The target, a nuclear transport factor 2 family protein from an unclassified Crossiella, or possibly one domain of it: MNEIALLRQEIRALTDRTEIVELVTRFLRSLDERAFDARWAERTFAPDIELHYPVGSFHGLANMVELHTATLNLFGPTQHLAGNHLVELDGDRATVRWDGVQSHVHLEATQQLRADPPGERFVSGGWYQAEVVRLDGRWRFRRIELHVTWKQGKPPVVTEEIGAVLGRLRA

The starting design, a 79-residue minibinder: SSSEEDDKLVEEAKKVGEKLGKADKAGEPADSPEVQKLQKELEEIMDKLSASEEGKDKLDDLMNDPEFFNNIAAYTINI

Folding the sequences together gives this model.
């Protein structure tokens, strides 16, 4: 294999790693911006996506908008931060692991119900293990697992309506 | 485990779930010692139920029970 072909292979690998880290970044940013629509789901997830969270497992592209809307709407402002990304490439497949810390400000209604000071927070940290696949020239999540290491503060108030949504969508 | 043993585990899980629901209504933080103890107890019960296909079916029925799920849901939200 000549030098040009070797350089092209190295550039493709660097590009793949960069694109996978950007996929994680865009996903976390969408959680804070609440930018959940069909285009977001199609660009972010493979059709057969599997999410494995402490609250349960959720499968399929069709469920992604409703799931994320329901869960993020339990909170007011949020901030999701990621770091320590480790990518392992295998052609059109890869794994990515990252550490995450997410801070949530409670809804005003929750603060009032609890008589809490404004800006009371729920914070958690942990690590994610994900499988990603290249489909139609773009990397998308095929599987995400969340492993929570620590939590701090009062949890969100889960209404009966949101509880019913989660129960219906759970695999 | 046996069907009778699994039924006892389901009842134990419901009781732990009720305690978690009370802690939630009382405003107990997710990192309080009481909540952590209750969550660990519930995880152990769920692990025992998951040891057989019959226990897994009962666990799935339990998680589909609105009363049980509403009791535990807040402490399982991590997003």
């Amino acid at each position: 294999m000549n030098e040009i072909a070797l350089l092209r292979q190295e550039i493709r690998a660097l590009t793949d790693r960069t694109e996978i880290v950007e996929l994680v970044t865009r996903f976390l940013r969408s959680l804070d911006e609440r930018a959940f629509d069909a285009r977001w789901a199609e660009r972010t997830f493979a059709p057969d996506i599997e999410l494995h969270y402490p609250v349960g497992s959720f499968h399929g592209l069709a469920n992604m908008v409703e799931l994320h809307t329901a869960t993020l709407n339990l909170f007011g402002p949020t901030q999701h931060l990621a770091g320590n990304h480790l990518v392992e490439l295998d052609g059109d497949r890869a794994t990515v692991r990252w550490d995450g810390v997410q801070s949530h400000v409670h809804l005003e209604a929750t603060q009032q119900l609890r008589a809490d000071p404004p800006g009371e927070r729920f914070v958690s940290g942990g690590w994610y293990q994900a499988e990603v696949v290249r489909l139609d020239g773009r990397w998308r999540f095929r599987r995400i697992e969340l492993h929570v290491t620590w939590k701090q503060g009062k949890p969100p108030v889960v209404t009966e309506e949101i509880g019913a949504v989660l129960g219906r969508l759970r695999a | 485990s046996s069907s009778e043993e699994d039924d006892k585990l389901v009842e134990e899980a419901k009781k732990v779930g009720e305690k978690l629901g009370k802690a939630d209504k009382a405003g107990e933080p997710a990192d309080s010692p009481e909540v952590q103890k209750l969550q660990k107890e519930l995880e152990e019960i769920m692990d025992k139920l998951s040891a057989s296909e019959e226990g897994k079916d009962k666990l799935d029925d339990l998680m589909n029970d609105p009363e049980f799920f509403n009791n535990i849901a807040a402490y399982t939200i991590n997003i």

The binder's fourth helix lies against target V55, P155, V158, G163 and L166, and its tail, I77 to I79, reaches target T71, L74, F75 and V148. A binder loop, P29 to D31, runs along target K151 to G153, while the third helix meets target R170. All structures and outcomes here are computed, so the effects are plausible but untested predictions.

Every mutation is in the binder. Each variant is compared with the baseline, the best design so far, which is at first the starting design.

What does I77Y do in the tail?

Prediction: The modelled interaction gets weaker. Binder I77 sits against target L74, F75 and P156. Tyrosine keeps these contacts, reaches target T71 and hydrogen-bonds to its backbone. The added contacts do not explain the decline, though a large ring with a polar tip may suit this greasy patch less well.

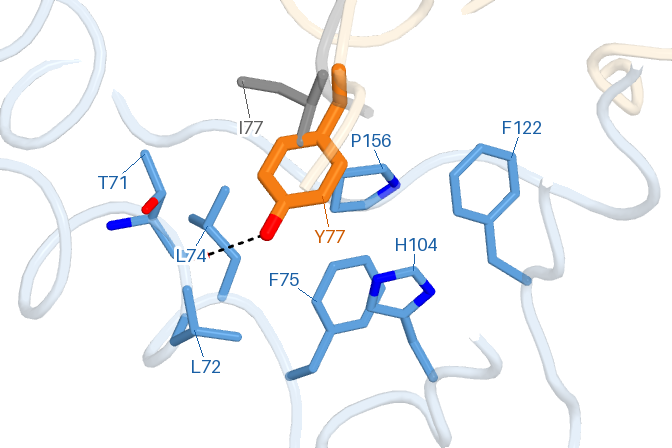
I77Y near target T71, L74, F75 and P156, with the old side chain gray, the new one orange and target residues blue. Only one of the repeated predictions is pictured each time, with dashes for its possible hydrogen bonds; the text goes by what most predictions agree on, which may be fewer bonds.

How do N64M and I79G fare together?

Prediction: The variant scores far below the baseline and has no reliable placement on the target. Methionine cannot reproduce the hydrogen bond from binder N64 to target R170, and glycine removes the terminal side chain that rests on target T71 and L72. Either loss could be responsible.

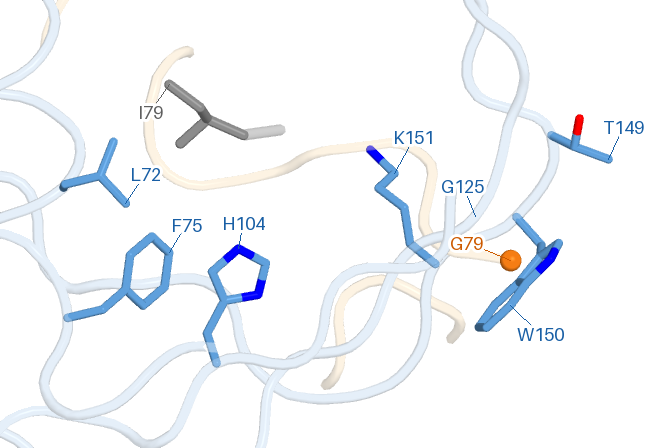
I79G overlaid on the baseline's pose, near target L72, F75 and H104.

What follows from D24N, A74I and Y75R?

Prediction: The modelled interaction gets much weaker, and the binding position becomes uncertain. Binder D24, in the first helix, only grazes the target, but A74 and Y75 both lie against target P155. A branched side chain or a new charge may fit poorly there, although the effects cannot be separated.

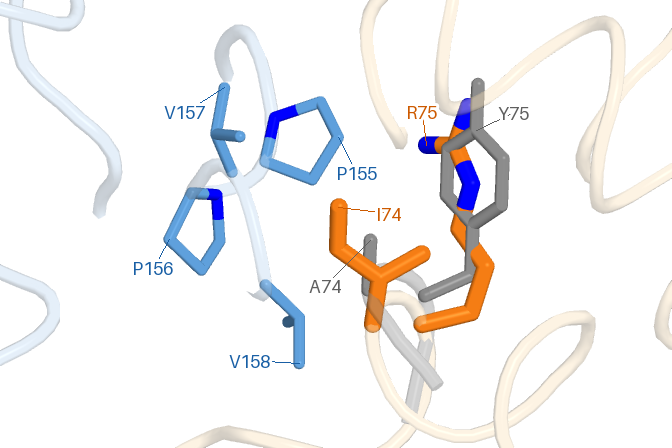
A74I and Y75R beside target P155, P156, V157 and V158.

What about E18K, E53K and M63L?

Prediction: This variant scores about level with the baseline and is not kept. Binder positions 18 and 53 make no lasting target contact with either charge. In the third helix, leucine at 63 leans on target R170 as methionine does, so the interface changes little.

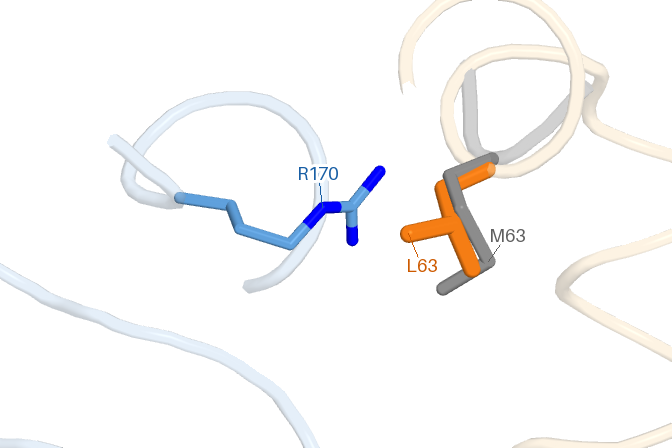
M63L beside target R170.

How does the fourth helix respond to A73W?

Prediction: The design falls far below the baseline. Binder A73 touches target V158, and tryptophan extends to target V55, L74, I162 and L166. New contacts appear elsewhere too, but the backbone hydrogen bond between binder T76 and target V55 disappears. The bulky ring probably shifts the helix, at a cost the extra packing does not repay.

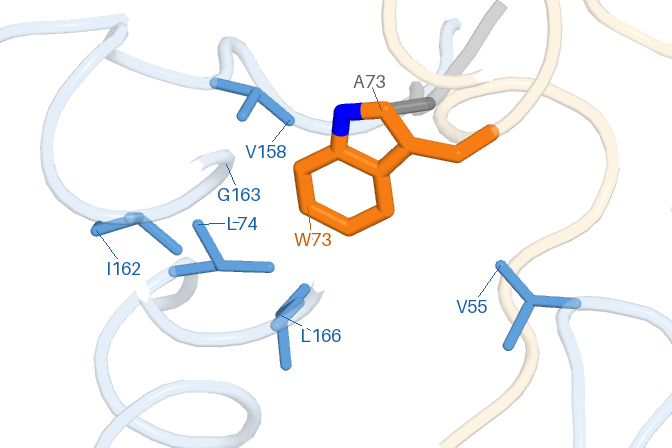
A73W among target V55, L74, V158, I162 and L166.

What happens with E28D and A74L?

Prediction: The modelled interaction is much weaker, with no convincing bound arrangement. Binder E28 only brushes target P155, whereas A74 sits directly against it. As with A74I, crowding at 74 is a reasonable suspect, but neither variant tests that position alone.

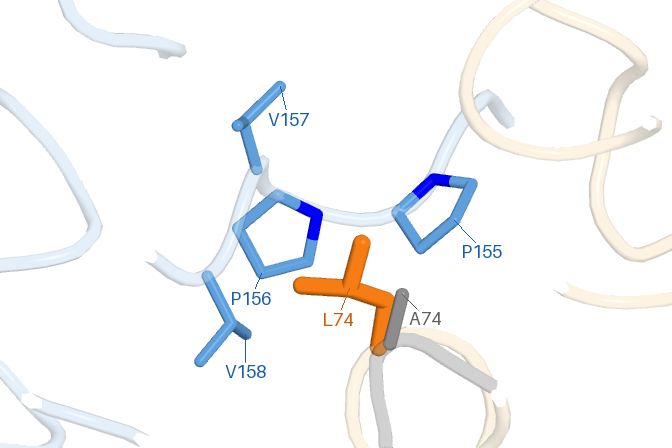
A74L beside target P155, P156, V157 and V158.

What does D31Y do in the binder's loop?

Prediction: It scores far below the baseline, and the model cannot settle on a pose. Binder D31 rests on target Q152 and hydrogen-bonds to the backbone of target G153. This mutation stands alone, so position 31 matters. A short carboxylate probably meets that backbone in a way a long aromatic side chain cannot.

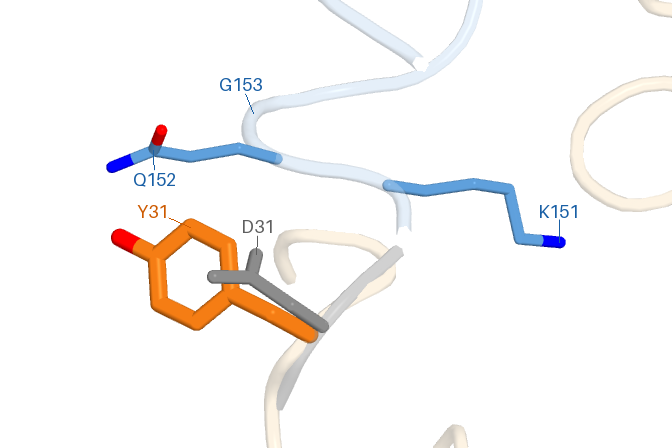
D31Y overlaid on the baseline's pose, near target K151, Q152 and G153.

How does I77Y fare alongside D24K and E28A?

Prediction: The modelled interaction gets much weaker. Binder Y77 makes the same contacts as before, K24 no longer grazes the target, and A28 skims target K154 and P155. Elsewhere, binder A30 loses its packing on target K151, binder A73 leaves target V158, and binder T76 loses its backbone bond to target V55. Removing acidic residues near a positively charged part of the target may add to the tyrosine's cost.

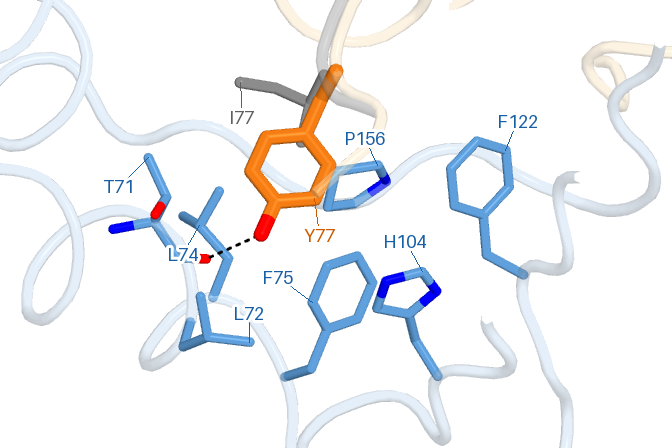
I77Y near target T71, L74, F75 and P156.

What is the effect of A30L?

Prediction: The variant lands far below the baseline, without a dependable pose. Binder A30 nestles against target K151 while its backbone hydrogen-bonds to that of target G153. Such a close approach probably leaves room for a methyl group but not for leucine.

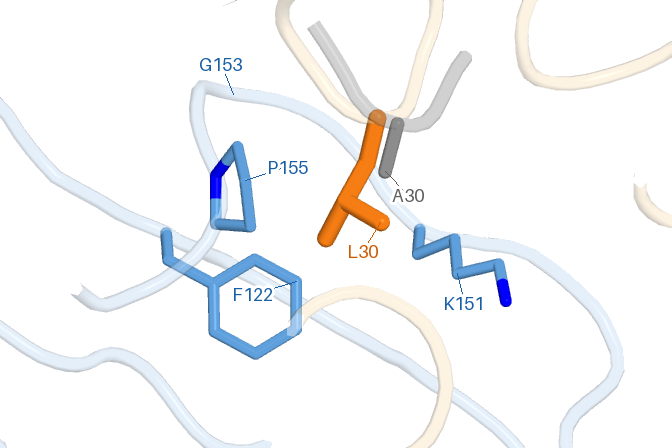
A30L near target F122, K151, G153 and P155.

What does G27D do in the same loop?

Prediction: The modelled interaction gets stronger, and this variant becomes the baseline. Glycine at binder position 27 hardly reaches target K154. Aspartate packs against both K154 and target R114 and forms a salt bridge with the arginine. The likely benefit is a negative charge placed beside positive ones.

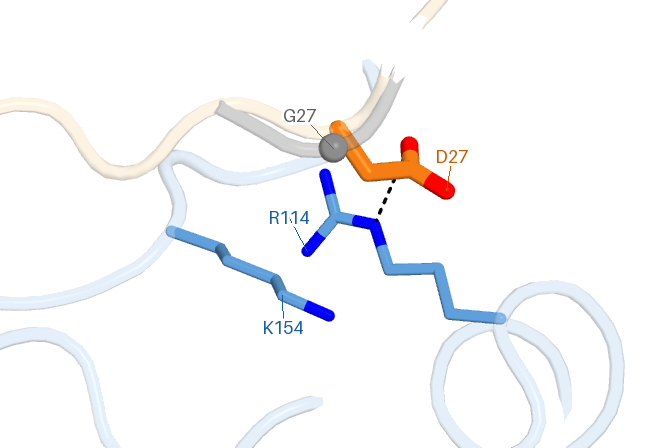
G27D beside target R114 and K154.

What comes of D27V, P29L and D31Q?

Prediction: The design scores far below the new baseline, and its placement is unreliable. Valine cannot form the salt bridge to target R114, leucine replaces the rigid proline lying on target G153, and glutamine makes binder position 31 longer and neutral. Any of these could unsettle the loop.

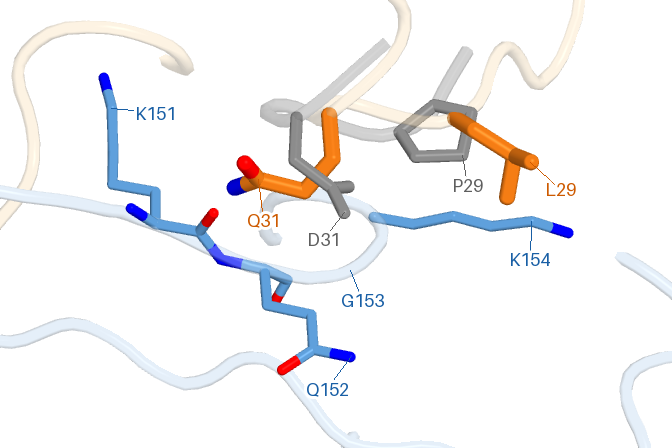
D31Q and P29L overlaid on the baseline's pose, along target K151 to K154.

And D31F with A74M and Y75W?

Prediction: The modelled interaction weakens sharply, leaving no clear pose. Phenylalanine lacks the polar group that binder D31 offers to the target's G153 backbone, and the other mutations add bulk against target P155. The result echoes D31Y, but the blame may be shared.

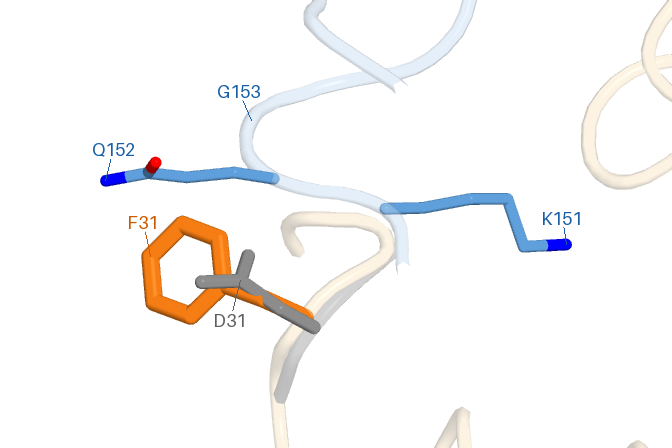
D31F overlaid on the baseline's pose, near target K151, Q152 and G153.

How do D27E, D31N and N78R combine?

Prediction: They score far below the baseline, with the binding position in doubt. Glutamate keeps the charge facing target R114 but lengthens its reach, while asparagine keeps the size of binder D31 but drops its charge. Arginine puts a long, charged side chain where binder N78 touches the nonpolar target V148. The variant does not show which matters most.

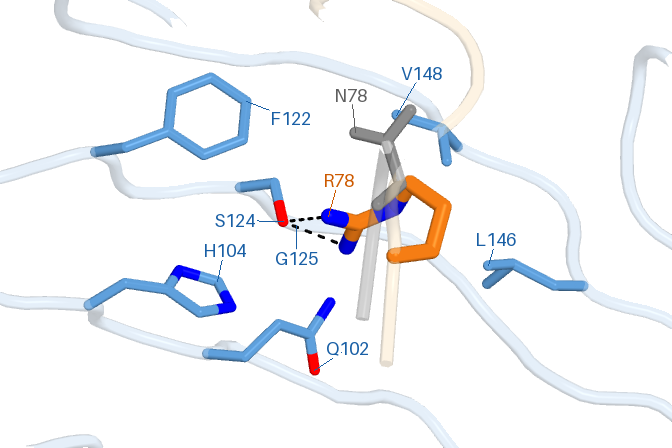
N78R near target F122, S124, L146 and V148.

What do D31L and N78L produce?

Prediction: The modelled interaction is much weaker, and no trustworthy pose emerges. Leucine at binder position 31 cannot make the side-chain hydrogen bond to target G153. Since replacing D31 can be enough to lose the pose, this says little about leucine beside target V148.

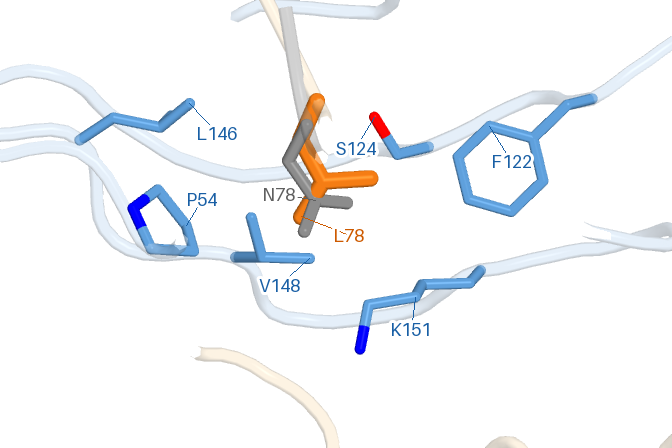
N78L near target F122, S124, L146, V148 and K151.

What about D24A, M63L and A73L?

Prediction: The variant scores above the baseline, and all three mutations are carried forward. Binder L73 keeps alanine's contact with target V158 and adds the hydrophobic target residues I162 and L166. Binder A24 still grazes target P155, and L63 only brushes target R170, losing a backbone hydrogen bond. Nearby, binder F69 gains target G167 and binder A74 gains target V158, while binder I77 slips off target P156.

Leucine at 73 plausibly fills space that alanine leaves empty, without tryptophan's bulk, though its contribution is not isolated.

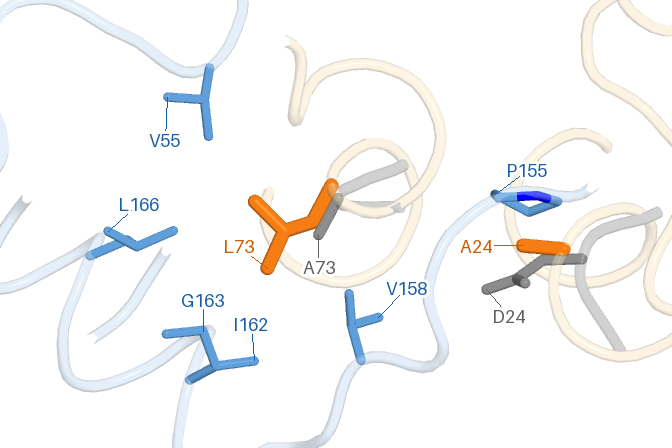
A73L and D24A, with target P155, V158, I162 and L166.

What does D60N do in the third helix?

Prediction: The modelled interaction is essentially unchanged, and the baseline stays. The salt bridge from binder D60 to target R170 becomes a hydrogen bond from asparagine. A neutral polar partner appears to serve about as well here.

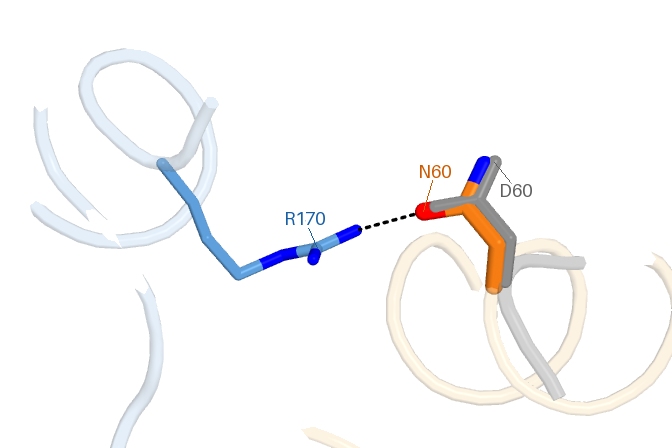
D60N beside target R170.

How do L73V and I79D fare?

Prediction: The modelled interaction gets weaker. The shorter valine at binder position 73 retains target V158 but no longer reaches I162 or L166. At the binder's tip, aspartate gives up packing on target Y53, T71 and L72, and its side chain hydrogen-bonds to target H80 and H104. The new polar bonds apparently fail to offset the lost packing, but the cost cannot be assigned to either mutation.

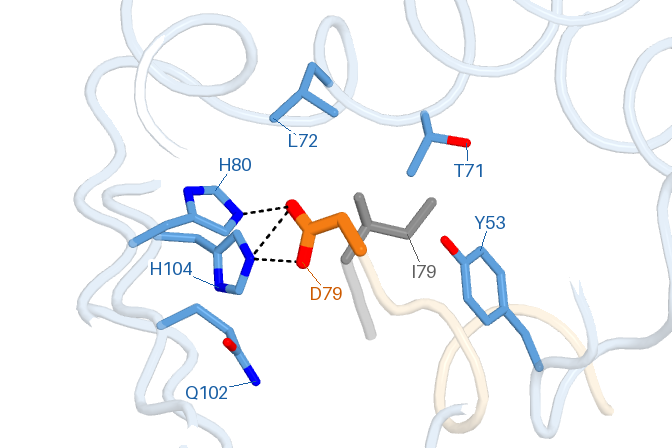
I79D among target Y53, T71, L72, H80 and H104.

What follows from N70L and N78V?

Prediction: This variant scores above the baseline and replaces it. In the fourth helix, leucine at 70 packs against target E160, which asparagine only skims. In the tail, binder N78 touches target V148 and K151, whereas valine settles against target F122, S124, L146 and V148, a largely nonpolar strand surface that should suit it. Binder I77 regains target P156, and binder I79 gains target L31 while losing target L72 and its backbone bond to target H104. A hydrogen bond from binder Q39 to target K151 also goes. Better hydrophobic packing is the likely benefit, and either mutation may supply it.

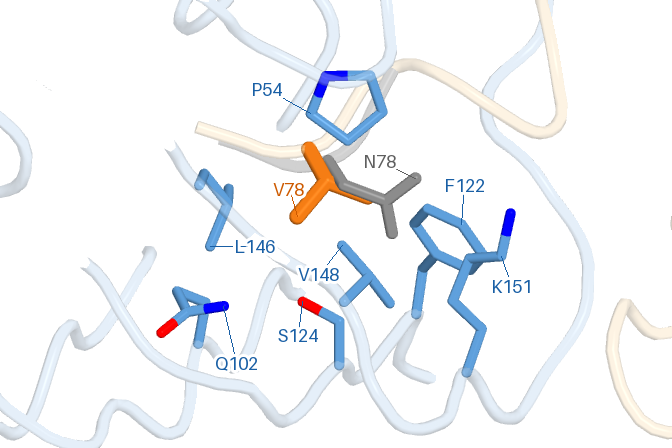
N78V against target F122, S124, L146 and V148.

The best design overall carries D24A, G27D, M63L, N70L, A73L and N78V. It scores far above the starting design, and its predicted interface is confident.

Its sequence: SSSEEDDKLVEEAKKVGEKLGKAAKADEPADSPEVQKLQKELEEIMDKLSASEEGKDKLDDLLNDPEFFLNILAYTIVI

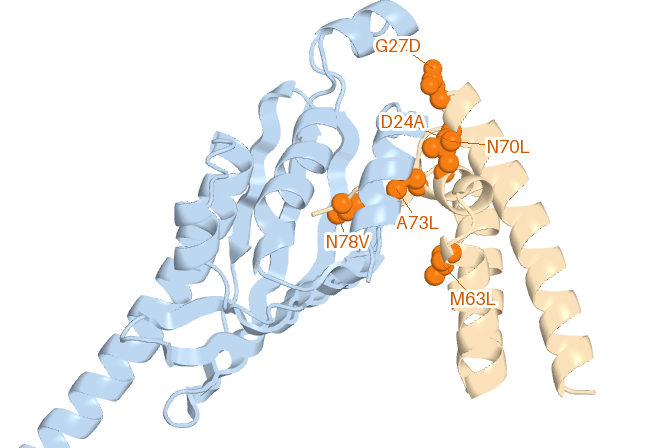
The final complex, with the target pale blue, the binder pale orange and side chains that differ from the start as orange spheres.

For this target, the predictions favor a binder loop with aspartate at 27 to pair with target R114, a small alanine at 30, and aspartate at 31 to meet the backbone of target G153. These preferences have the support of single mutations. Polar side chains at binder positions 60 and 64 engage target R170, and 60 need not be charged.

In the fourth helix and tail, the predictions favor moderately sized hydrophobic side chains: leucine at 73 against target V158, I162 and L166, leucine at 70 against target E160, and valine at 78 against target F122, L146 and V148. Those choices are tested only in combination. The best design also keeps binder F69, A74, Y75, I77 and I79, along with the backbone bond from binder T76 to target V55.

The changes to avoid, by these predictions, are replacing binder D31, enlarging A30, and placing tryptophan at 73 or tyrosine at 77. Less certainly, they discourage bulk at binder position 74 and glycine or aspartate at 79.